Client: The target is dihydroneopterin aldolase from Methanoculleus.

Target sequence: MITDREKAAFEAGIKLGALYHQFVGTPISRETADSVETAIEQAVSLQPCVTDVRVRLNREMMVSNRFGYSELAGRMLDAEVTTRVGTAVCRARLHLQDDYPMMEIVETHETARDTDHR

Starting nanobody, numbered sequentially: EVQLVESGGGLVQPGGSLRLSCAASDYAFSLEGMGWYRQAPGKGREFVAAITSGGKTNYADSVKGRFTISRDNSKNTVYLQMNSLRAEDTAVYYCAAGGLNIRRANYWGQGTQVTVSS

Backbone model:
């Protein structure tokens, strides 16, 4: 039996995995980073099951090329995605941990069903 | 059962202000985006404003600069401050959860009537 908790966790993992690659190569700078973070958050929030998203780009990794901009790399991303399936909620995070782009579940929760009203 | 309960609607003159509140019954909503939608008579439900779990906001163009969404996660409540109200703002306003953006919410409140009339 596949539960809503399992489905929510699966969706969170898929979204983080996709997010890690989707925006690679986007021209960025420290000055434009806020706008890029917002655009990524809005794009991810359109996807099924996504109920919250936070994206931060590591400005310290933005090394300018000869034209004065950097290219977005997945390793720059620190992101959290919250997904919901039915009553199950999952928050998962993508971040560098010991130089590895770790994707991990941070928190799960299941809301009360009607049978446990109040 | 998950509940969203709106309050603060009423009759107001053009140019006036109202503050809507939405109390959420489940802590899981503190992990998710929440927002407001509205529905005028004979029209479809339209997006008004959304706020992420971390406080980042997004507004429909028709309300930017006049409406402000906020949340207090300690009270599990989201607010909509509506200023410079116009006749076109007349609608039933719905609190929504599980949607950061224009077309998605998993949970809806019962609605509160806002009427702007002289």
């Amino acid at each position: 039996m596949i539960t809503d908790r399992e489905k929510a966790a699966f969706e969170a993992g898929i979204k983080l995995g996709a997010l890690y690659h989707q925006f690679v190569g986007t021209p960025i700078s420290r000055e434009t980073a806020d706008s890029v973070e917002t655009a990524i958050e809005q794009a991810v929030s359109l996807q099924p099951c996504v109920t919250d998203v936070r994206v931060r780009l590591n400005r310290e990794m933005m090394v300018s090329n000869r034209f004065g901009y950097s290219e977005l790399a997945g390793r720059m991303l620190d992101a959290e995605v919250t997904t919901r399936v039915g009553t199950a909620v999952c928050r998962a995070r993508l971040h560098l941990q010991d130089d590895y782009p770790m994707m991990e579940i941070v928190e799960t929760h299941e809301t009360a069903r009607d049978t446990d009203h109040r | 059962e998950v509940q969203l309960v709106e309050s603060g609607g009423g009759l107001v003159q053009p140019g006036g202000s109202l503050r809507l509140s939405c109390a959420a019954s489940d802590y899981a909503f503190s992990l998710e985006g929440m927002g407001w939608y509205r529905q005028a008579p004979g029209k479809g439900r339209e997006f008004v404003a959304a706020i992420t779990s971390g406080g980042k906001t997004n507004y429909a163009d028709s309300v930017k600069g006049r409406f402000t969404i906020s949340r207090d996660n300690s009270k599990n409540t989201v607010y909509l401050q509506m200023n410079s109200l116009r006749a076109e703002d007349t609608a039933v306003y719905y609190c929504a959860a599980g949607g950061l953006n224009i077309r998605r919410a998993n949970y809806w409140g019962q609605g509160t009537q806002v009427t702007v009339s002289s």

Consultant: Every structure and every change in binding here is a prediction, not a measurement.

Client: What does S to D at position 53, in CDR2, do?

Consultant: It underperforms the starting design in silico by a wide margin and is dropped. The binder's S53 hydrogen-bonds to the target's D52 and R91. The variant cannot be placed reliably, but a negative charge beside D52 plausibly causes repulsion.

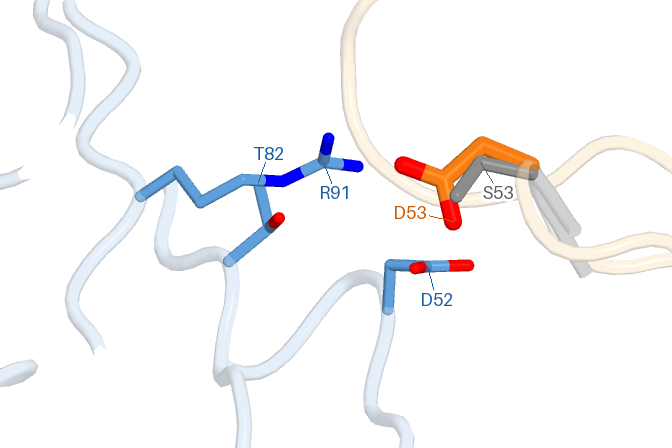
S to D at position 53, overlaid on the earlier pose near target D52, T82 and R91, with the old side chain gray, the new orange and the target blue. Dashes in these pictures mark polar contacts in a single prediction; some don't hold up in repeat predictions, and the text doesn't count them.

Client: And K to R at position 56 with N to Y at position 58, both in CDR2?

Consultant: By the model, the pair is more likely to bind, and it becomes the current lead. Lysine formed a salt bridge with the target's E41, whereas arginine's broad charged tip also reaches E37. Asparagine only grazed target Q42, while tyrosine lies against T38 and Q42 and hydrogen-bonds to E41. Either substitution, or both, could be responsible.

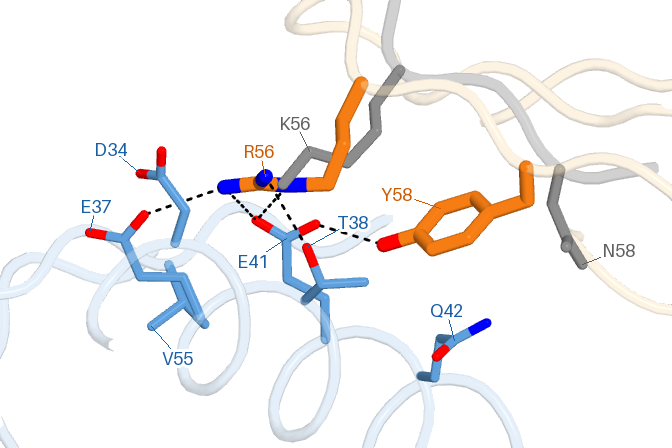
K to R at position 56 and N to Y at position 58, with target residues including E37, T38, E41 and Q42.

Client: What about Y to T at position 58 with G to L at position 98, in CDR3?

Consultant: That variant falls far below the current lead in silico and is discarded. No dependable binding arrangement emerges. Threonine gives up the ring that covered the target's helix, and leucine adds bulk where glycine just brushed target T51. This round cannot separate the two effects.

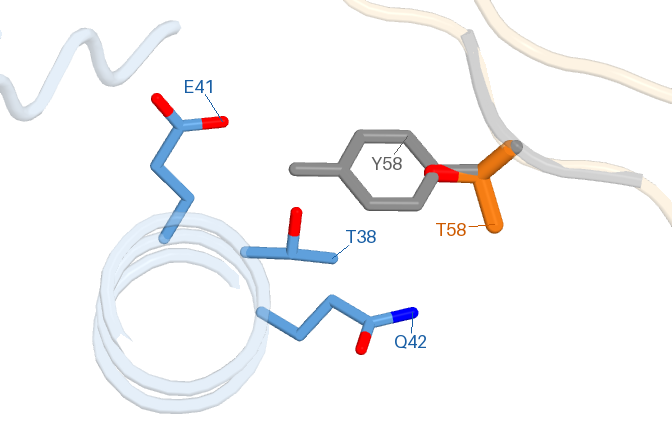
Y to T at position 58, overlaid on the earlier pose beside target T38, E41 and Q42.

Client: In CDR1, how do S to R at position 30 and E to F at position 32 fare?

Consultant: Together they outperform the current lead in silico, and both are kept. Serine hardly reached the target's R91, whereas arginine makes a salt bridge with E107, despite sitting near R91's like charge. Phenylalanine gives up glutamate's salt bridge to target R84 and hydrogen bond to T51, but rests against T51, R84 and V89. Their nonpolar portions may suit a ring, though the credit cannot be divided.

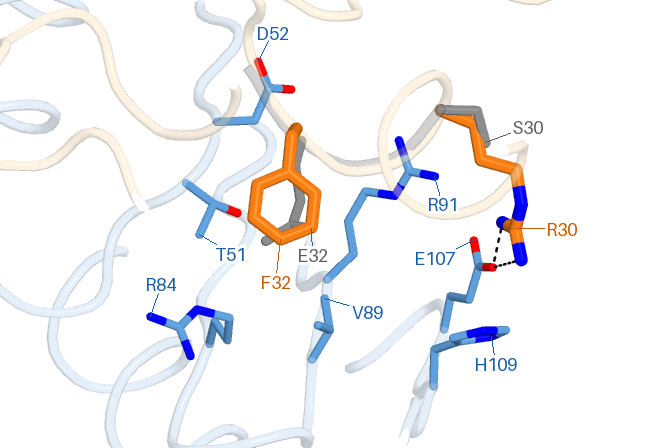
S to R at position 30 and E to F at position 32, with target residues including T51, R84, V89, R91 and E107.

Client: What happens with G to L at position 98 alone?

Consultant: The model makes it much less likely to bind, so glycine stays. Again the placement is uncertain, so this substitution could by itself account for the earlier paired loss. Glycine's contact with target T51 is minimal, which suggests that its value lies in leaving room or letting CDR3 bend.

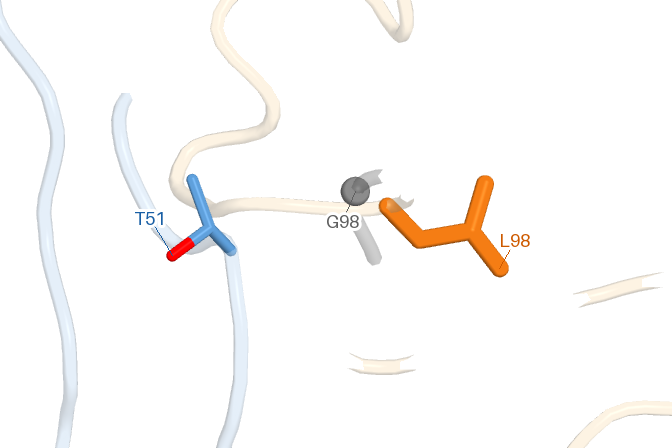
G to L at position 98, overlaid on the earlier pose next to target T51.

Client: And Y to N at position 58 with N to D at position 106, in CDR3?

Consultant: This pair underperforms in silico and is set aside. Aspartate keeps asparagine's contact with the target's R84 and adds a salt bridge. At binder position 58, however, asparagine makes no lasting contact where tyrosine engaged target T38, E41 and Q42. Backbone hydrogen bonds to target T51 and D52 also disappear, and the new charge pair apparently cannot compensate.

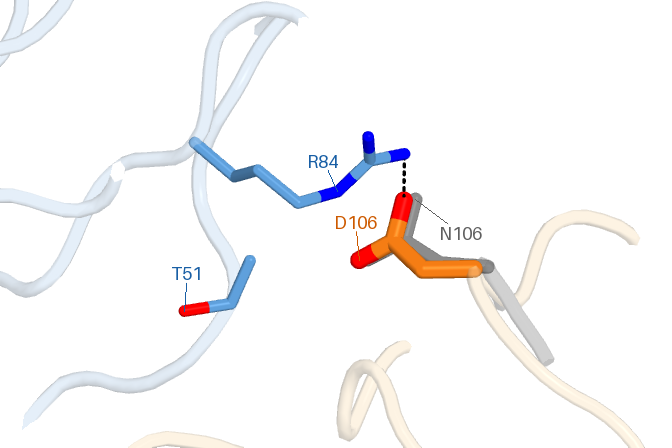
N to D at position 106, with target T51 and R84.

Client: How about Y to N at position 27, in CDR1, with R to H at position 56?

Consultant: Binding becomes less likely, by the model, and the current lead stands. Tyrosine leaned on the target's H109 and T111, while asparagine only skims H109. Histidine, shorter than arginine and mostly uncharged, hydrogen-bonds to target E41 but loses the salt bridges to D34, E37 and E41. Either loss could matter.

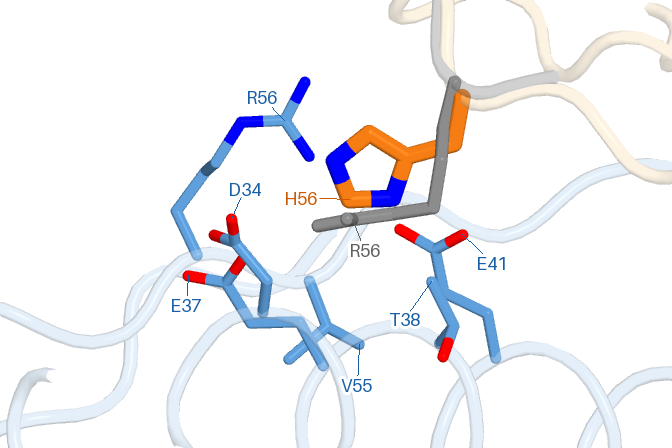
R to H at position 56, with target residues including D34, E37 and E41.

Client: What comes of S to N at position 53 with G to A at position 98?

Consultant: They underperform heavily in silico, and neither is kept. The model finds no trustworthy placement, so there are no new contacts to read. Asparagine may fit poorly where serine bonded to the target's D52, or even alanine's methyl group may disturb CDR3 near target T51.

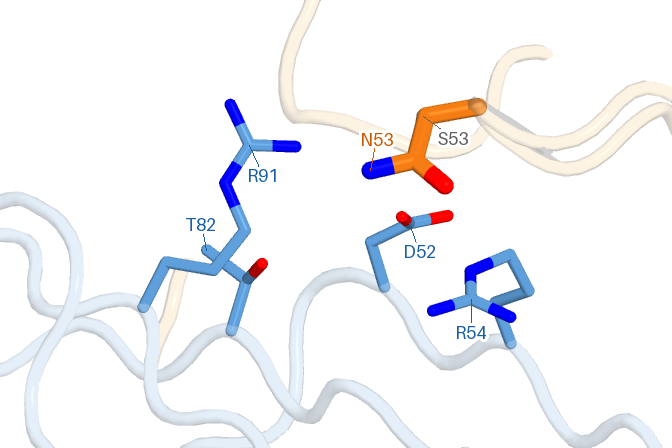
S to N at position 53, overlaid on the earlier pose near target D52, R54, T82 and R91.

Client: And T to N at position 52, in CDR2?

Consultant: It outperforms the current lead in silico and takes its place. Threonine made only glancing contact with the target's E41, D52 and V53. Asparagine hydrogen-bonds to E41 and to the backbone of V53. Its amide reaches farther than threonine's hydroxyl, which probably lets it engage the target's helix and neighbouring strand at once.

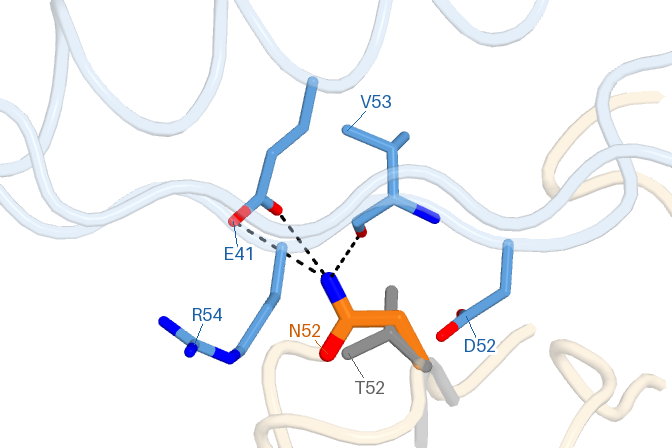
T to N at position 52, with target E41, D52, V53 and R54.

Client: What about R to K at position 56 with N to Q at position 106?

Consultant: The result is far less likely to bind, by the model, and is dropped. Lysine still bonds to the target's E41 and T38, but loses arginine's links to D34, E37 and the V55 backbone. Binder N52 also loses its bond to E41. Glutamine stays against target R84 and adds a hydrogen bond. The thinner network around the helix is a plausible cause, though lysine is not isolated here.

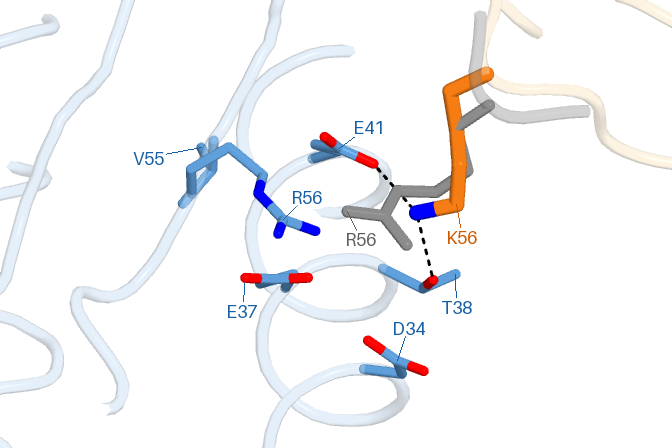
R to K at position 56, with target residues including D34, E37, T38, E41 and V55.

Client: Does I to R at position 102, in CDR3, change anything?

Consultant: It performs about the same in silico, so isoleucine remains. Neither side chain holds a lasting contact with the target, which probably explains why such different chemistry is tolerated.

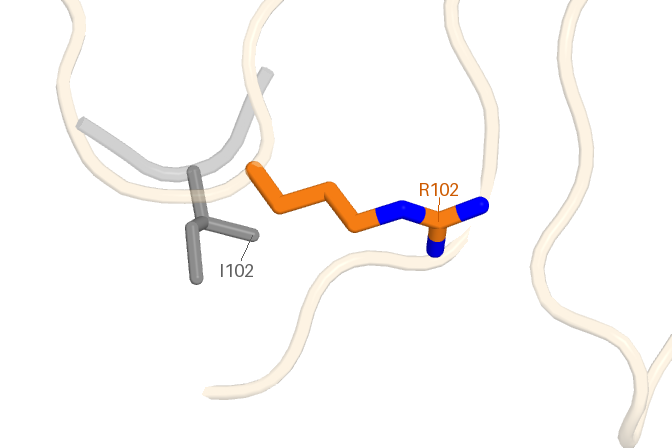
I to R at position 102, with no target residue close enough to draw.

Client: And S to T at position 53?

Consultant: The model rates it about as likely to bind, and serine stays. Threonine preserves the hydrogen bonds to the target's D52 and adds some close contact with it. Alongside the aspartate and asparagine variants, this suggests that a small hydroxyl side chain suits the position.

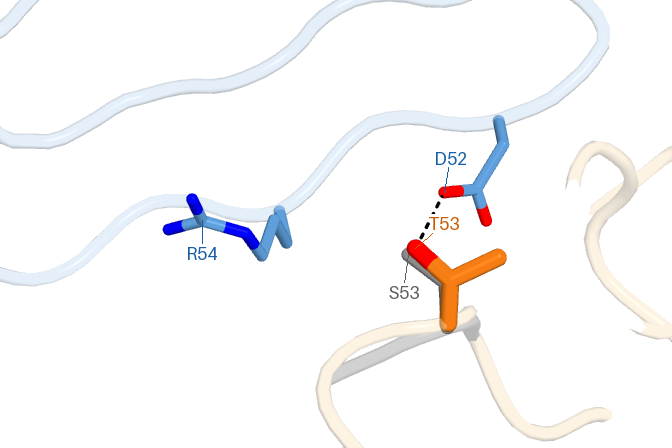
S to T at position 53, with target D52 and R54.

Client: What does N to D at position 106 do by itself?

Consultant: It is level with the current lead in silico and is not adopted. Aspartate again adds a salt bridge to the target's R84, but binder F32 loses contact with that residue, perhaps offsetting the gain. Although the lead has since changed, this points to the removal of binder Y58 as the likelier cause of that earlier pair's decline.

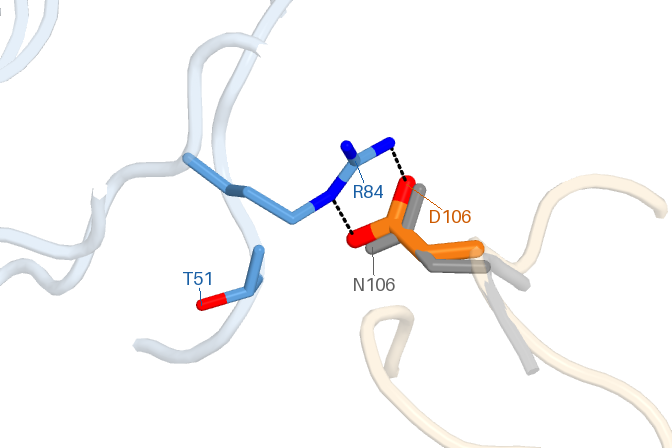
N to D at position 106, with target T51 and R84.

Client: How does G to S at position 33, in CDR1, fare?

Consultant: It is more likely to bind, by the model, and becomes the current lead. Serine keeps glycine's backbone hydrogen bond with the target's T51 and bonds to D52 through both backbone and side chain. Nearby, binder L31 gains backbone bonds to target T82 and R91. A small hydroxyl seems to help seat the loop against these strands.

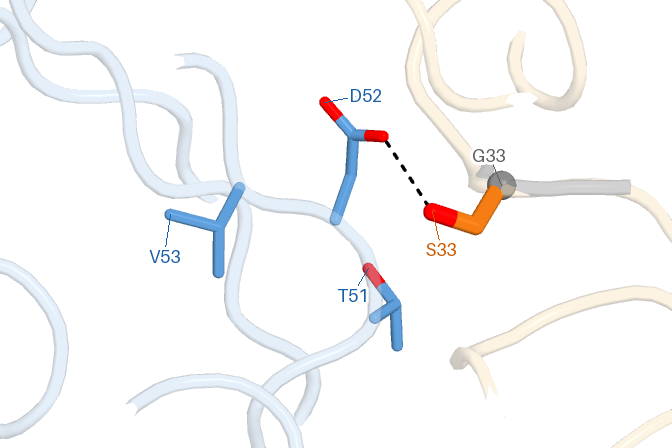
G to S at position 33, with target T51, D52 and V53.

Client: And R to Y at position 30 with L to F at position 31, also in CDR1?

Consultant: There is no clear difference in silico, so neither is carried forward. Tyrosine replaces arginine's salt bridge to the target's E107 with a hydrogen bond and close contact. Phenylalanine touches target E107 and H109, as leucine did, and adds T82 and V89, but its backbone bonds to T51 in place of T82 and R91. The gains and losses may cancel.

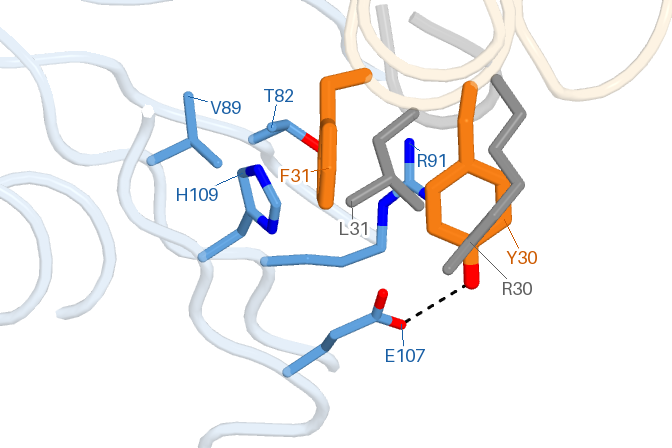
R to Y at position 30 and L to F at position 31, with target T82, V89, R91, E107 and H109.

Client: What about R to K at position 104, in CDR3?

Consultant: The modelled likelihood of binding is essentially unchanged, and arginine stays. Arginine hydrogen-bonds to the target's backbone at L46 and Q47, while lysine does so at Q47 and V50. Either long, positive side chain appears able to serve the backbone carbonyls at this helix end.

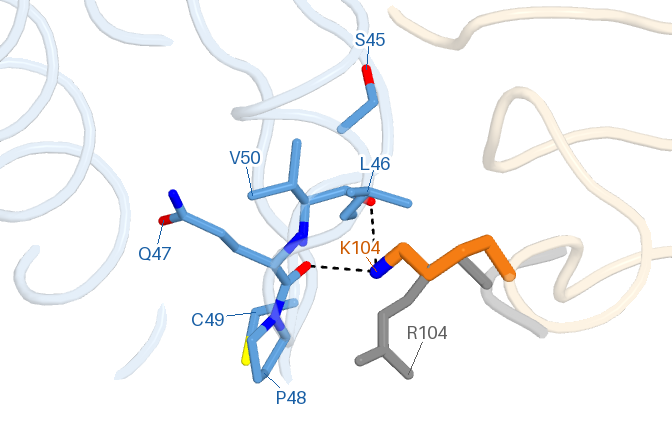
R to K at position 104, with target residues including L46, Q47 and V50.

Client: And R to S at position 30 with R to Y at position 104?

Consultant: That combination underperforms in silico and is not kept. Serine loses the salt bridge to the target's E107 and the hydrogen bond to H109. Tyrosine lies against target Q47 and P48 without arginine's bonds to the backbone. Both give up polar links, so either may contribute.

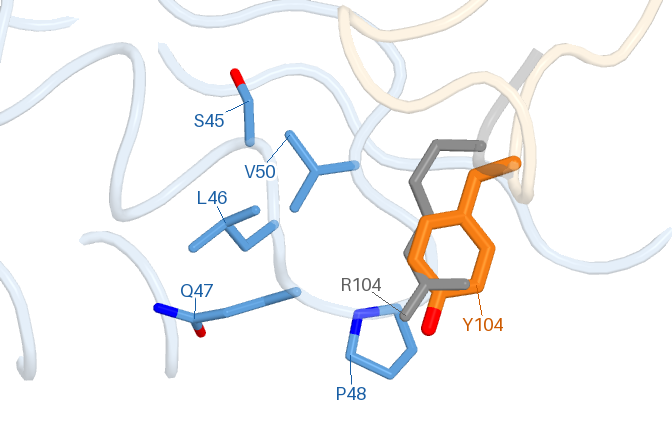
R to Y at position 104, with target residues including L46, Q47 and P48.

Client: What does R to N at position 56 do?

Consultant: By the model, it is less likely to bind, so arginine is retained. Asparagine keeps only a hydrogen bond to the target's E41, losing the salt bridges to E37 and E41 and the bonds to T38 and V55. This single substitution supports the idea that length and positive charge matter here, even with the target's own R56 nearby.

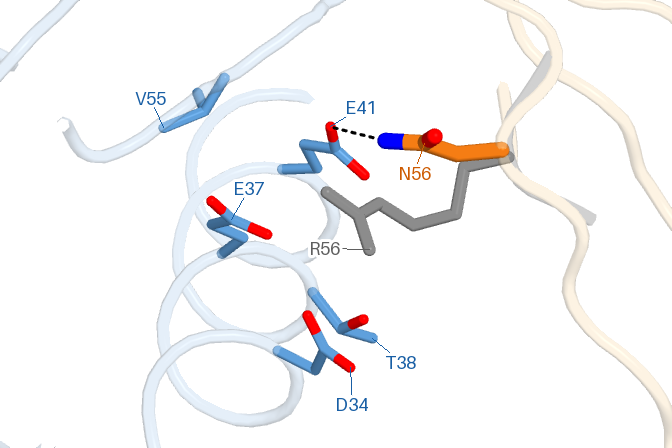
R to N at position 56, with target D34, E37, T38, E41 and V55.

Client: Which design is best overall?

Consultant: The current lead, which far outperforms the start in silico and has a confidently predicted interface. Its new residues are R30, F32, S33, N52, R56 and Y58.

Final sequence: EVQLVESGGGLVQPGGSLRLSCAASDYAFRLFSMGWYRQAPGKGREFVAAINSGGRTYYADSVKGRFTISRDNSKNTVYLQMNSLRAEDTAVYYCAAGGLNIRRANYWGQGTQVTVSS

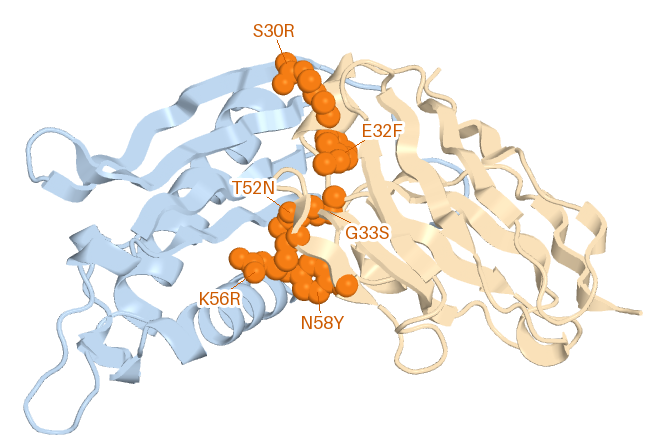
The final complex, with the target pale blue, the binder pale orange and the side chains that differ from the start as orange spheres.

Client: What does this target want from a binder?

Consultant: Against the target's acidic helix, the predictions favor arginine at binder position 56 for E37 and E41, an amide at 52 linking E41 and V53, and tyrosine at 58 over T38 and Q42. Beside target D52, they favor small hydroxyls: serine at 33, and serine or threonine at 53.

They also favor phenylalanine at binder position 32 over target T51, R84 and V89, with a long side chain at 30 reaching E107, although these gains came together. Arginine or lysine at 104 suits the target's backbone around Q47.

The predictions argue against aspartate at binder position 53, shortening the side chain at 56, and replacing glycine at 98, particularly with leucine. Extra charge at 102 or 106 brings no predicted benefit.